# Nanobody substitutions against a galectin-7-like protein from Saccostrea

Galectin-7-like target: MSREKPVPYSTRVPDGVVPGRSIIIKGMVTADDRFAINLKSGEEFGFHFNPRPSQGCVVMNHCQGGWGPEERIDGSMFQAGQPFEICIHVQPNEYLVFINQNPDPHYFNIRLFPLEKYDELHIDGSVEINEITYA

Starting nanobody, numbered sequentially rather than by an antibody scheme: QVQLQESGGGLVQPGGSLRLSCAASGDVSSILVMGWYRQSPGKQRELVATILSDGRTHHVYSVKGRFTISRENAKNAWYLQMNSLKPEDTGVYYCHAFELGLRSSWGQGTQVTVSS

Predicted complex (target, then binder):
């Protein structure tokens, strides 16, 4: 059953964030400014995935007492009014992000360990959440 | 959909080696990530190692330096070389394919037992 979830949205990932786990978010961009999908522990972000449609990019980072160095990738697939499917696939030393039906993932090397600490899924910004699935 | 068949398990003494094999058939072009998982009695299945379509590999810390995942594209086969085996490595080892469209396929498993 598919239902919109309120944004901002936060939850503990069922059964935790461990190597081999997938978090699949289906949603829609609601405005061109930005939205973010985060794996958090308190105020720390083990993973910050931040599409910015107005800038045509996605910014990825970590936050621990401050933001680390940004990693930027092409974000032209995120446009207001467009649905998306994002899969965060957890590996021992990196997060793999599959976007829509593109078989080539984007990579973010894990900076904060243990990675399992960052088990709060947080989604915020100009986004509508239609479905979250864990595998 | 992909079908997976494991082989190569068995009984081995501590410090010994085994090589597990996973043969894939069906729509193998849909595979994005291949992995080996293991399950001890009474525990949840856990990741051991993965290999991506571009050849990049990942190993969990407890097996790093002892186990090596690899693939042979010509045979649609994946391997887990397990060296310096310990009793805590005992379990059922499963081959897993993460596929385009976010589908998963699992093999039936092969038993690995490390005991003196």
């Amino acid at each position: 059953m598919s239902r919109e979830k309120p944004v901002p949205y936060s939850t503990r990932v069922p059964d935790g964030v461990v190597p081999g786990r997938s978090i699949i978010i289906k949603g829609m961009v609601t405005a061109d400014d930005r939205f973010a999908i985060n794996l958090k522990s308190g105020e720390e972000f083990g993973f910050h995935f931040n599409p910015r449609p107005s800038q045509g990019c996605v910014v990825m980072n970590h936050c621990q007492g401050g933001w680390g160095p940004e990693e930027r990738i092409d974000g032209s697939m995120f446009q207001a009014g467009q649905p998306f499917e994002i899969c965060i696939h957890v590996q021992p030393n990196e997060y793999l992000v599959f976007i829509n039906q593109n078989p080539d993932p984007h990579y973010f090397n894990i900076r904060l360990f243990p990675l399992e600490k960052y088990d709060e899924l947080h989604i915020d910004g100009s986004v509508e959440i239609n479905e979250i699935t864990y595998a | 959909q992909v079908q997976l068949q494991e082989s190569g398990g068995g009984l081995v003494q501590p410090g010994g080696s085994l090589r597990l094999s996973c043969a894939a058939s069906g729509d193998v072009s849909s595979i994005l990530v291949m992995g080996w998982y293991r399950q001890s009695p009474g525990k949840q299945r856990e990741l051991v190692a993965t290999i991506l379509s571009d050849g990049r590999t990942h190993h969990v810390y407890s097996v790093k330096g002892r186990f090596t995942i690899s693939r042979e594209n010509a045979k649609n086969a994946w391997y887990l070389q397990m060296n310096s085996l310990k009793p805590e490595d005992t379990g059922v080892y499963y081959c897993h394919a993460f596929e385009l469209g976010l589908r998963s396929s699992w093999g039936q498993g092969t038993q690995v037992t490390v005991s003196s």

All structures and binding outcomes here are computational predictions, and none has been measured.

## R56->Y

With R56->Y in the binder's CDR2, computed binding goes down sharply. R56 forms a salt bridge with target E94 and lies against target Y107. Tyrosine cannot supply the positive charge, a likely cause, but the mutant has no reliable pose from which to read new contacts.

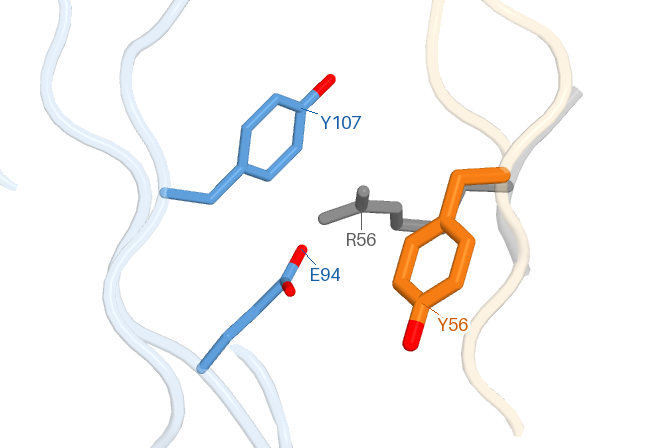
R56->Y beside target E94 and Y107, with the old side chain gray, the new one orange and target residues blue. Dashes in these pictures mark polar contacts in a single prediction; the text counts only contacts that most of the models share.

## F98->L

The CDR3 mutant F98->L scores about level with the starting design. Binder F98 rests against target C87 and F98, whereas leucine only grazes these and target S22 and H89. Elsewhere, binder V33 reaches target F98 and binder Y37 hydrogen-bonds to the target G20 backbone, while binder L47 leaves target P92. The gains may offset the looser fit.

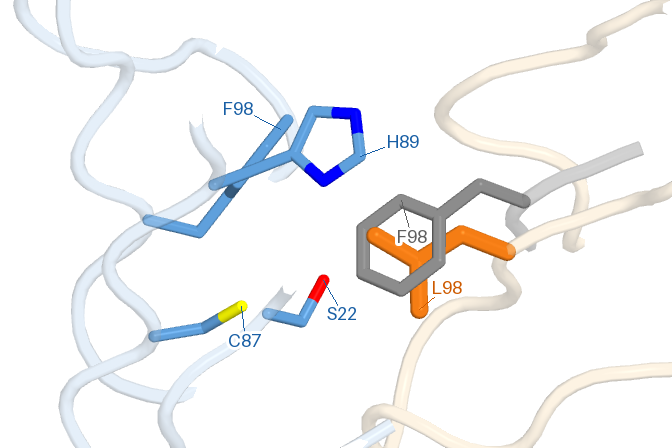
F98->L with target S22, C87, H89 and F98.

## L52->E

L52->E in CDR2 is expected to hurt binding. The leucine makes a hydrophobic contact with target L96, and the mutant's placement is too uncertain to interpret. A carboxylate plausibly suits this nonpolar spot poorly, especially with target E94 nearby.

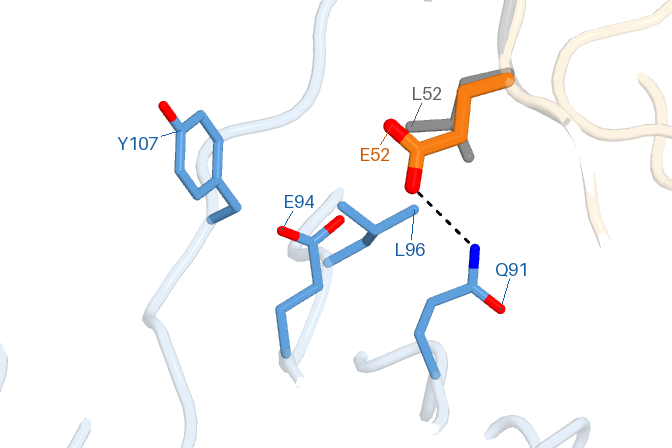
L52->E with target Q91, E94, L96 and Y107.

## D54->N

Computed binding goes up with D54->N in CDR2. The aspartate has no consistent target partner, while asparagine hydrogen-bonds to target Y107. The new bond, the removal of a negative charge, or both could account for the gain. N54 is carried forward.

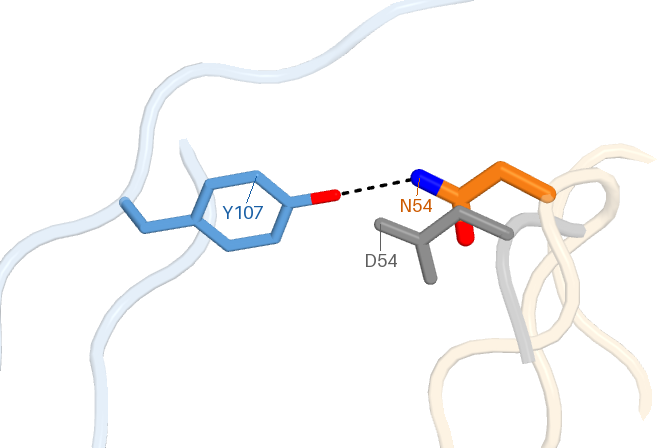
D54->N with target Y107.

## R56->Y in the N54 design

Repeated with N54 present, R56->Y scores far below the best design so far. This time the contacts can be read: tyrosine still touches target Y107, but the salt bridge to target E94 is gone. Aromatic contact apparently cannot replace the charge pair.

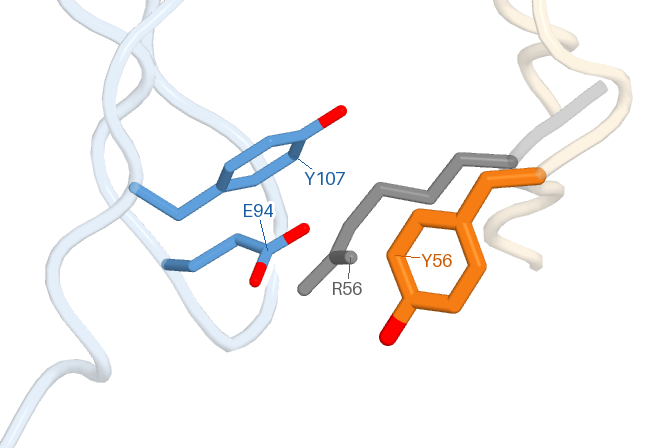
R56->Y with target E94 and Y107.

## L52->V

Shortening the side chain with L52->V lowers computed binding. In the N54 design, L52 spans target L96 and Y107. Valine keeps L96 and picks up target P105 but loses Y107, and binder F98 gains target S22. Hydrophobicity alone seems insufficient here without the reach of a longer side chain.

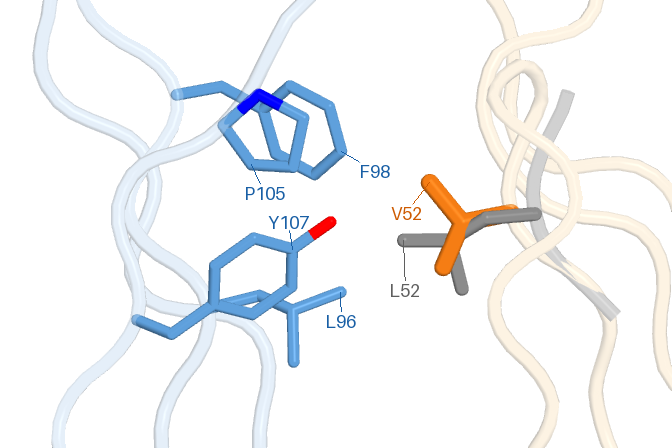
L52->V with target L96, F98, P105 and Y107.

## L102->Y

L102->Y in CDR3 scores far above the best design so far. Leucine touches target I24 and E85. Tyrosine keeps both, extends over target C87, F98 and Q101, and hydrogen-bonds to the Q101 backbone. Binder F98 also gains target S22 and H89, although binder L100 loses target Q101.

The larger ring probably covers this largely nonpolar strand surface more fully, with the hydrogen bond anchoring it beside the loop. Y102 is kept along with N54.

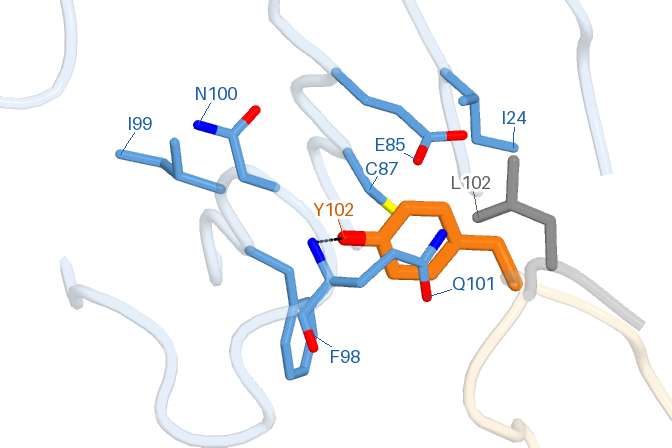
L102->Y with target I24, E85, C87, F98 and Q101.

## N54->Q

N54->Q leaves computed binding essentially unchanged. The longer amide trades the hydrogen bond with target Y107 for one with target D104. Either neutral amide seems able to find a partner here, so the Y107 bond itself looks replaceable. N54 stays.

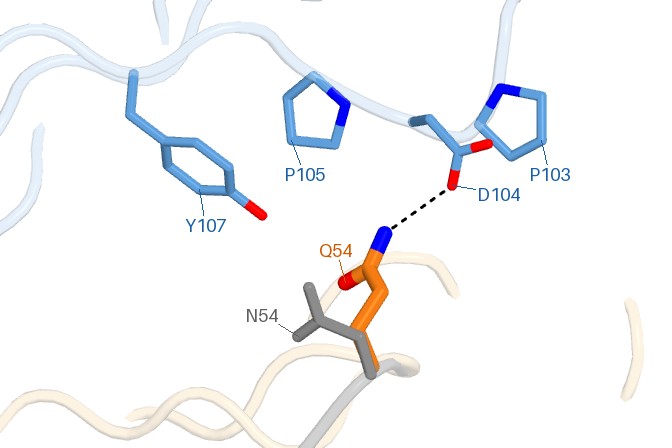
N54->Q with target P103, D104, P105 and Y107.

## F98->Y

Adding a hydroxyl through F98->Y is expected to hurt binding badly. The binder's phenylalanine now sits against target S22, C87, H89 and F98. Tyrosine hydrogen-bonds to S22 and retains C87 and H89, but loses target F98. The hydroxyl may displace the ring or be costly to bury, and its hydrogen bond does not compensate.

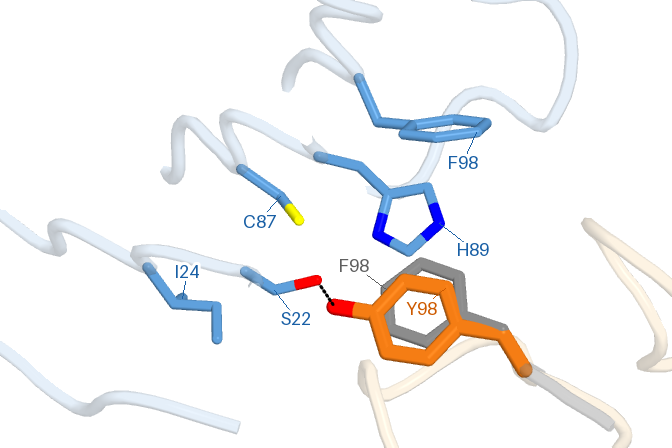
F98->Y with target S22, I24, C87, H89 and F98.

## F98->N

The F98->N mutant scores far below the best design so far. Asparagine also hydrogen-bonds to target S22, but gives up all of the ring's packing. Farther away, binder L47 loses target P92 and binder H58 loses its hydrogen bond to target Q91. Together with the tyrosine result, this suggests that nonpolar coverage matters more here than bonding to S22.

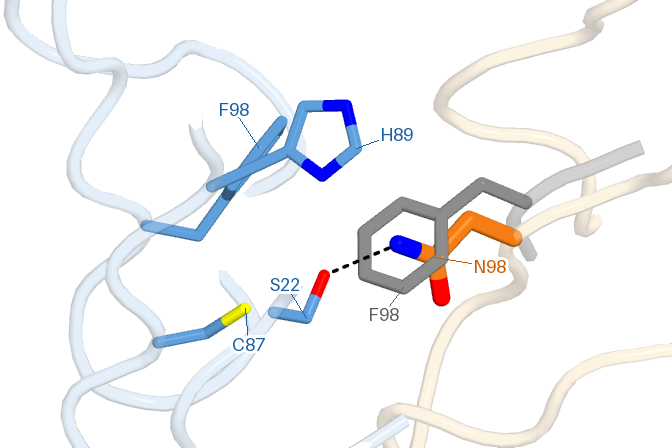
F98->N with target S22, C87, H89 and F98.

## G101->Q

Computed binding holds steady with G101->Q in CDR3. The binder's glycine hydrogen-bonds through its backbone to target Q101, and the incoming glutamine does the same. Its side chain adds no contact, which fits the neutral result.

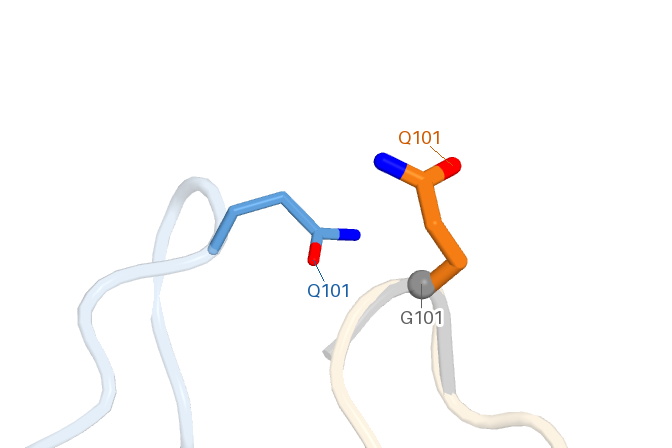
Binder G101->Q with target Q101.

## L52->M

L52->M scores on a par with the best design so far. Methionine preserves the leucine's contacts with target L96 and Y107 and adds target P105. Since valine also reaches P105 yet fares worse, spanning L96 and Y107 appears to be what counts. L52 stays.

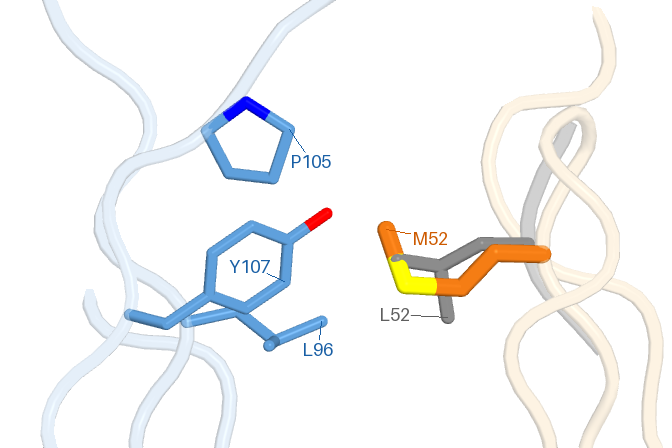
L52->M with target L96, P105 and Y107.

## G101->A

G101->A is expected to make little difference to binding. Alanine, like glycine and glutamine, keeps the backbone hydrogen bond to target Q101. The position seems to contribute through its main chain, and G101 is retained.

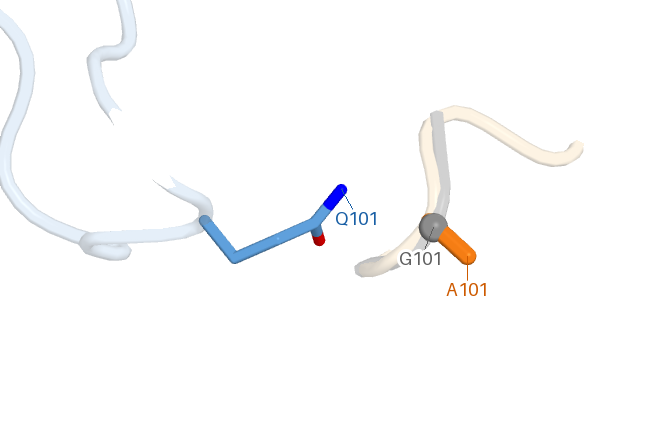
Binder G101->A with target Q101.

## H58->D

With H58->D in CDR2, computed binding rises. Histidine hydrogen-bonds to target Q91 and E94 and lies against both, as well as target P92. Aspartate keeps P92 and turns to target N93, hydrogen-bonding to its backbone and side chain. Binder H59 adds a backbone hydrogen bond to N93, and framework V60 of the binder meets P92.

The aspartate does bring a negative charge near target E94, but the closer fit around this loop apparently outweighs any repulsion. D58 joins N54 and Y102.

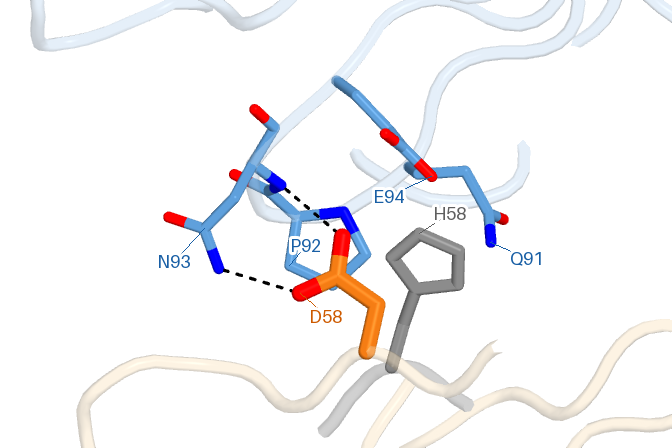
H58->D with target Q91, P92, N93 and E94.

## L32->F

The CDR1 substitution L32->F scores below the best design so far. Leucine contacts target F98 and P103. Phenylalanine keeps both and adds target Q101, while binder V33 gains target F98. These contacts do not explain the decline, and they show that touching more of the target need not improve a design.

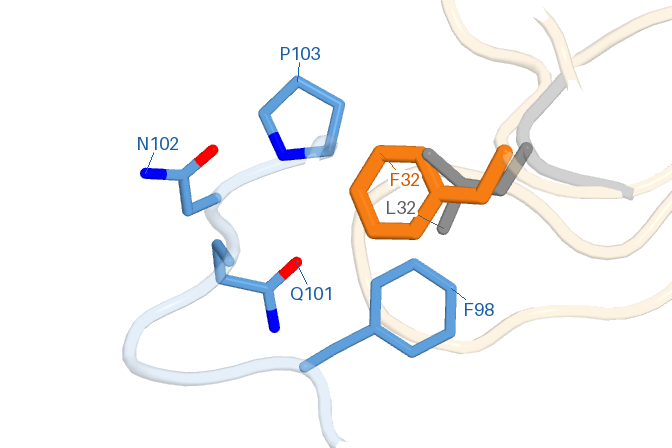
L32->F with target F98, Q101, N102 and P103.

## R56->K

Computed binding stays about the same with R56->K. Lysine preserves the salt bridge to target E94 but lacks the arginine's packing against E94 and target Y107. Tyrosine kept Y107, lost the charge and fared much worse, so the positive charge looks like the essential feature. R56 remains.

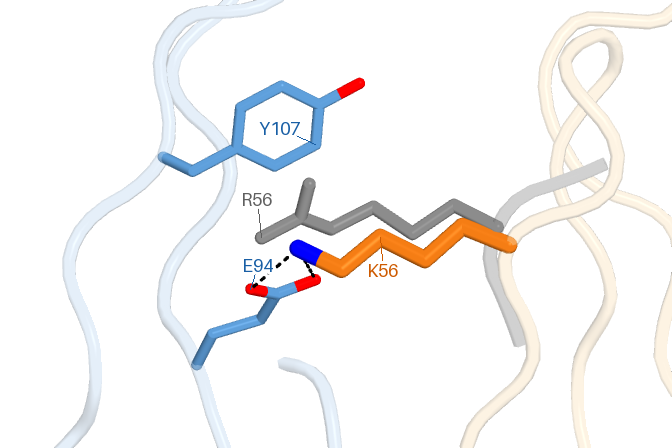
R56->K with target E94 and Y107.

## F98->I

F98->I is expected to hurt binding. Isoleucine retains target H89 but loses target S22, C87 and F98. Binder V33 gains target F98, and binder H59 loses its backbone bond to target N93. Isoleucine's branching close to the backbone may limit its coverage of the patch. Leucine was tolerated, though in the starting design, so the comparison is indirect.

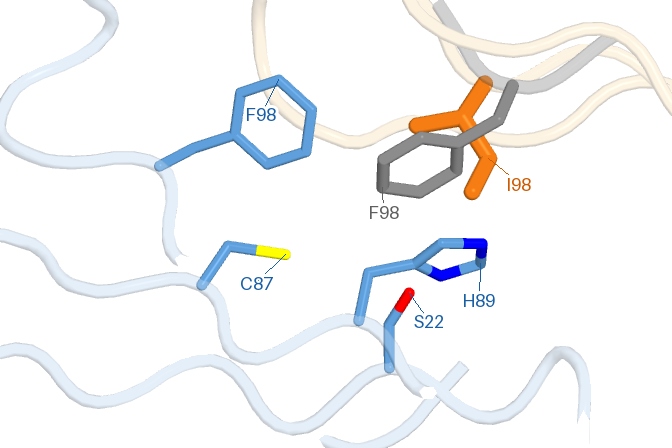
F98->I with target S22, C87, H89 and F98.

## The final design

The best design overall combines D54->N, H58->D and L102->Y. It scores far above the starting nanobody, and its interface is predicted with confidence.

Final sequence: QVQLQESGGGLVQPGGSLRLSCAASGDVSSILVMGWYRQSPGKQRELVATILSNGRTDHVYSVKGRFTISRENAKNAWYLQMNSLKPEDTGVYYCHAFELGYRSSWGQGTQVTVSS

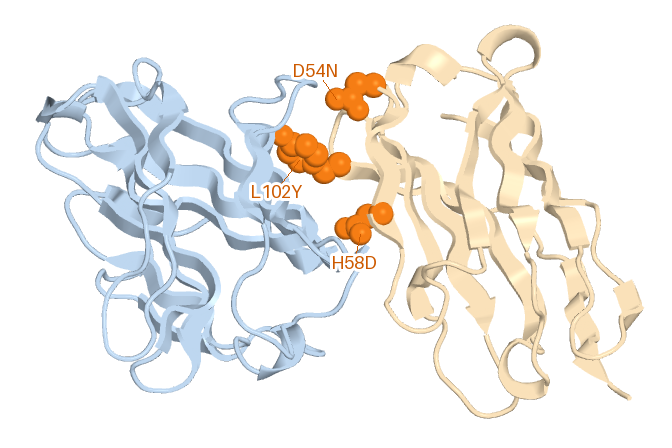
The final complex, with the target pale blue, the binder pale orange and the side chains that differ from the start as orange spheres.

## What this target wants from a binder

On the target's strand surface, the predictions favor a pair of CDR3 aromatics: phenylalanine at binder 98 against target S22, C87, H89 and F98, and tyrosine at binder 102 stretching from target I24 to the Q101 backbone. Binder 101 bonds through its backbone and accepts glycine, alanine or glutamine.

In CDR2, they favor leucine or methionine at 52 to span target L96 and Y107, a neutral amide at 54, arginine or lysine at 56 to pair with target E94, and aspartate at 58 to engage target N93. Binder L47, T50, H59 and V60 also make contacts in this region, but their importance is untested.

The predictions argue against tyrosine in place of the positive charge at binder 56, glutamate or valine at 52, phenylalanine in place of leucine at 32, and isoleucine at 98. Polar groups at 98 are especially disfavored, even when they form a new hydrogen bond.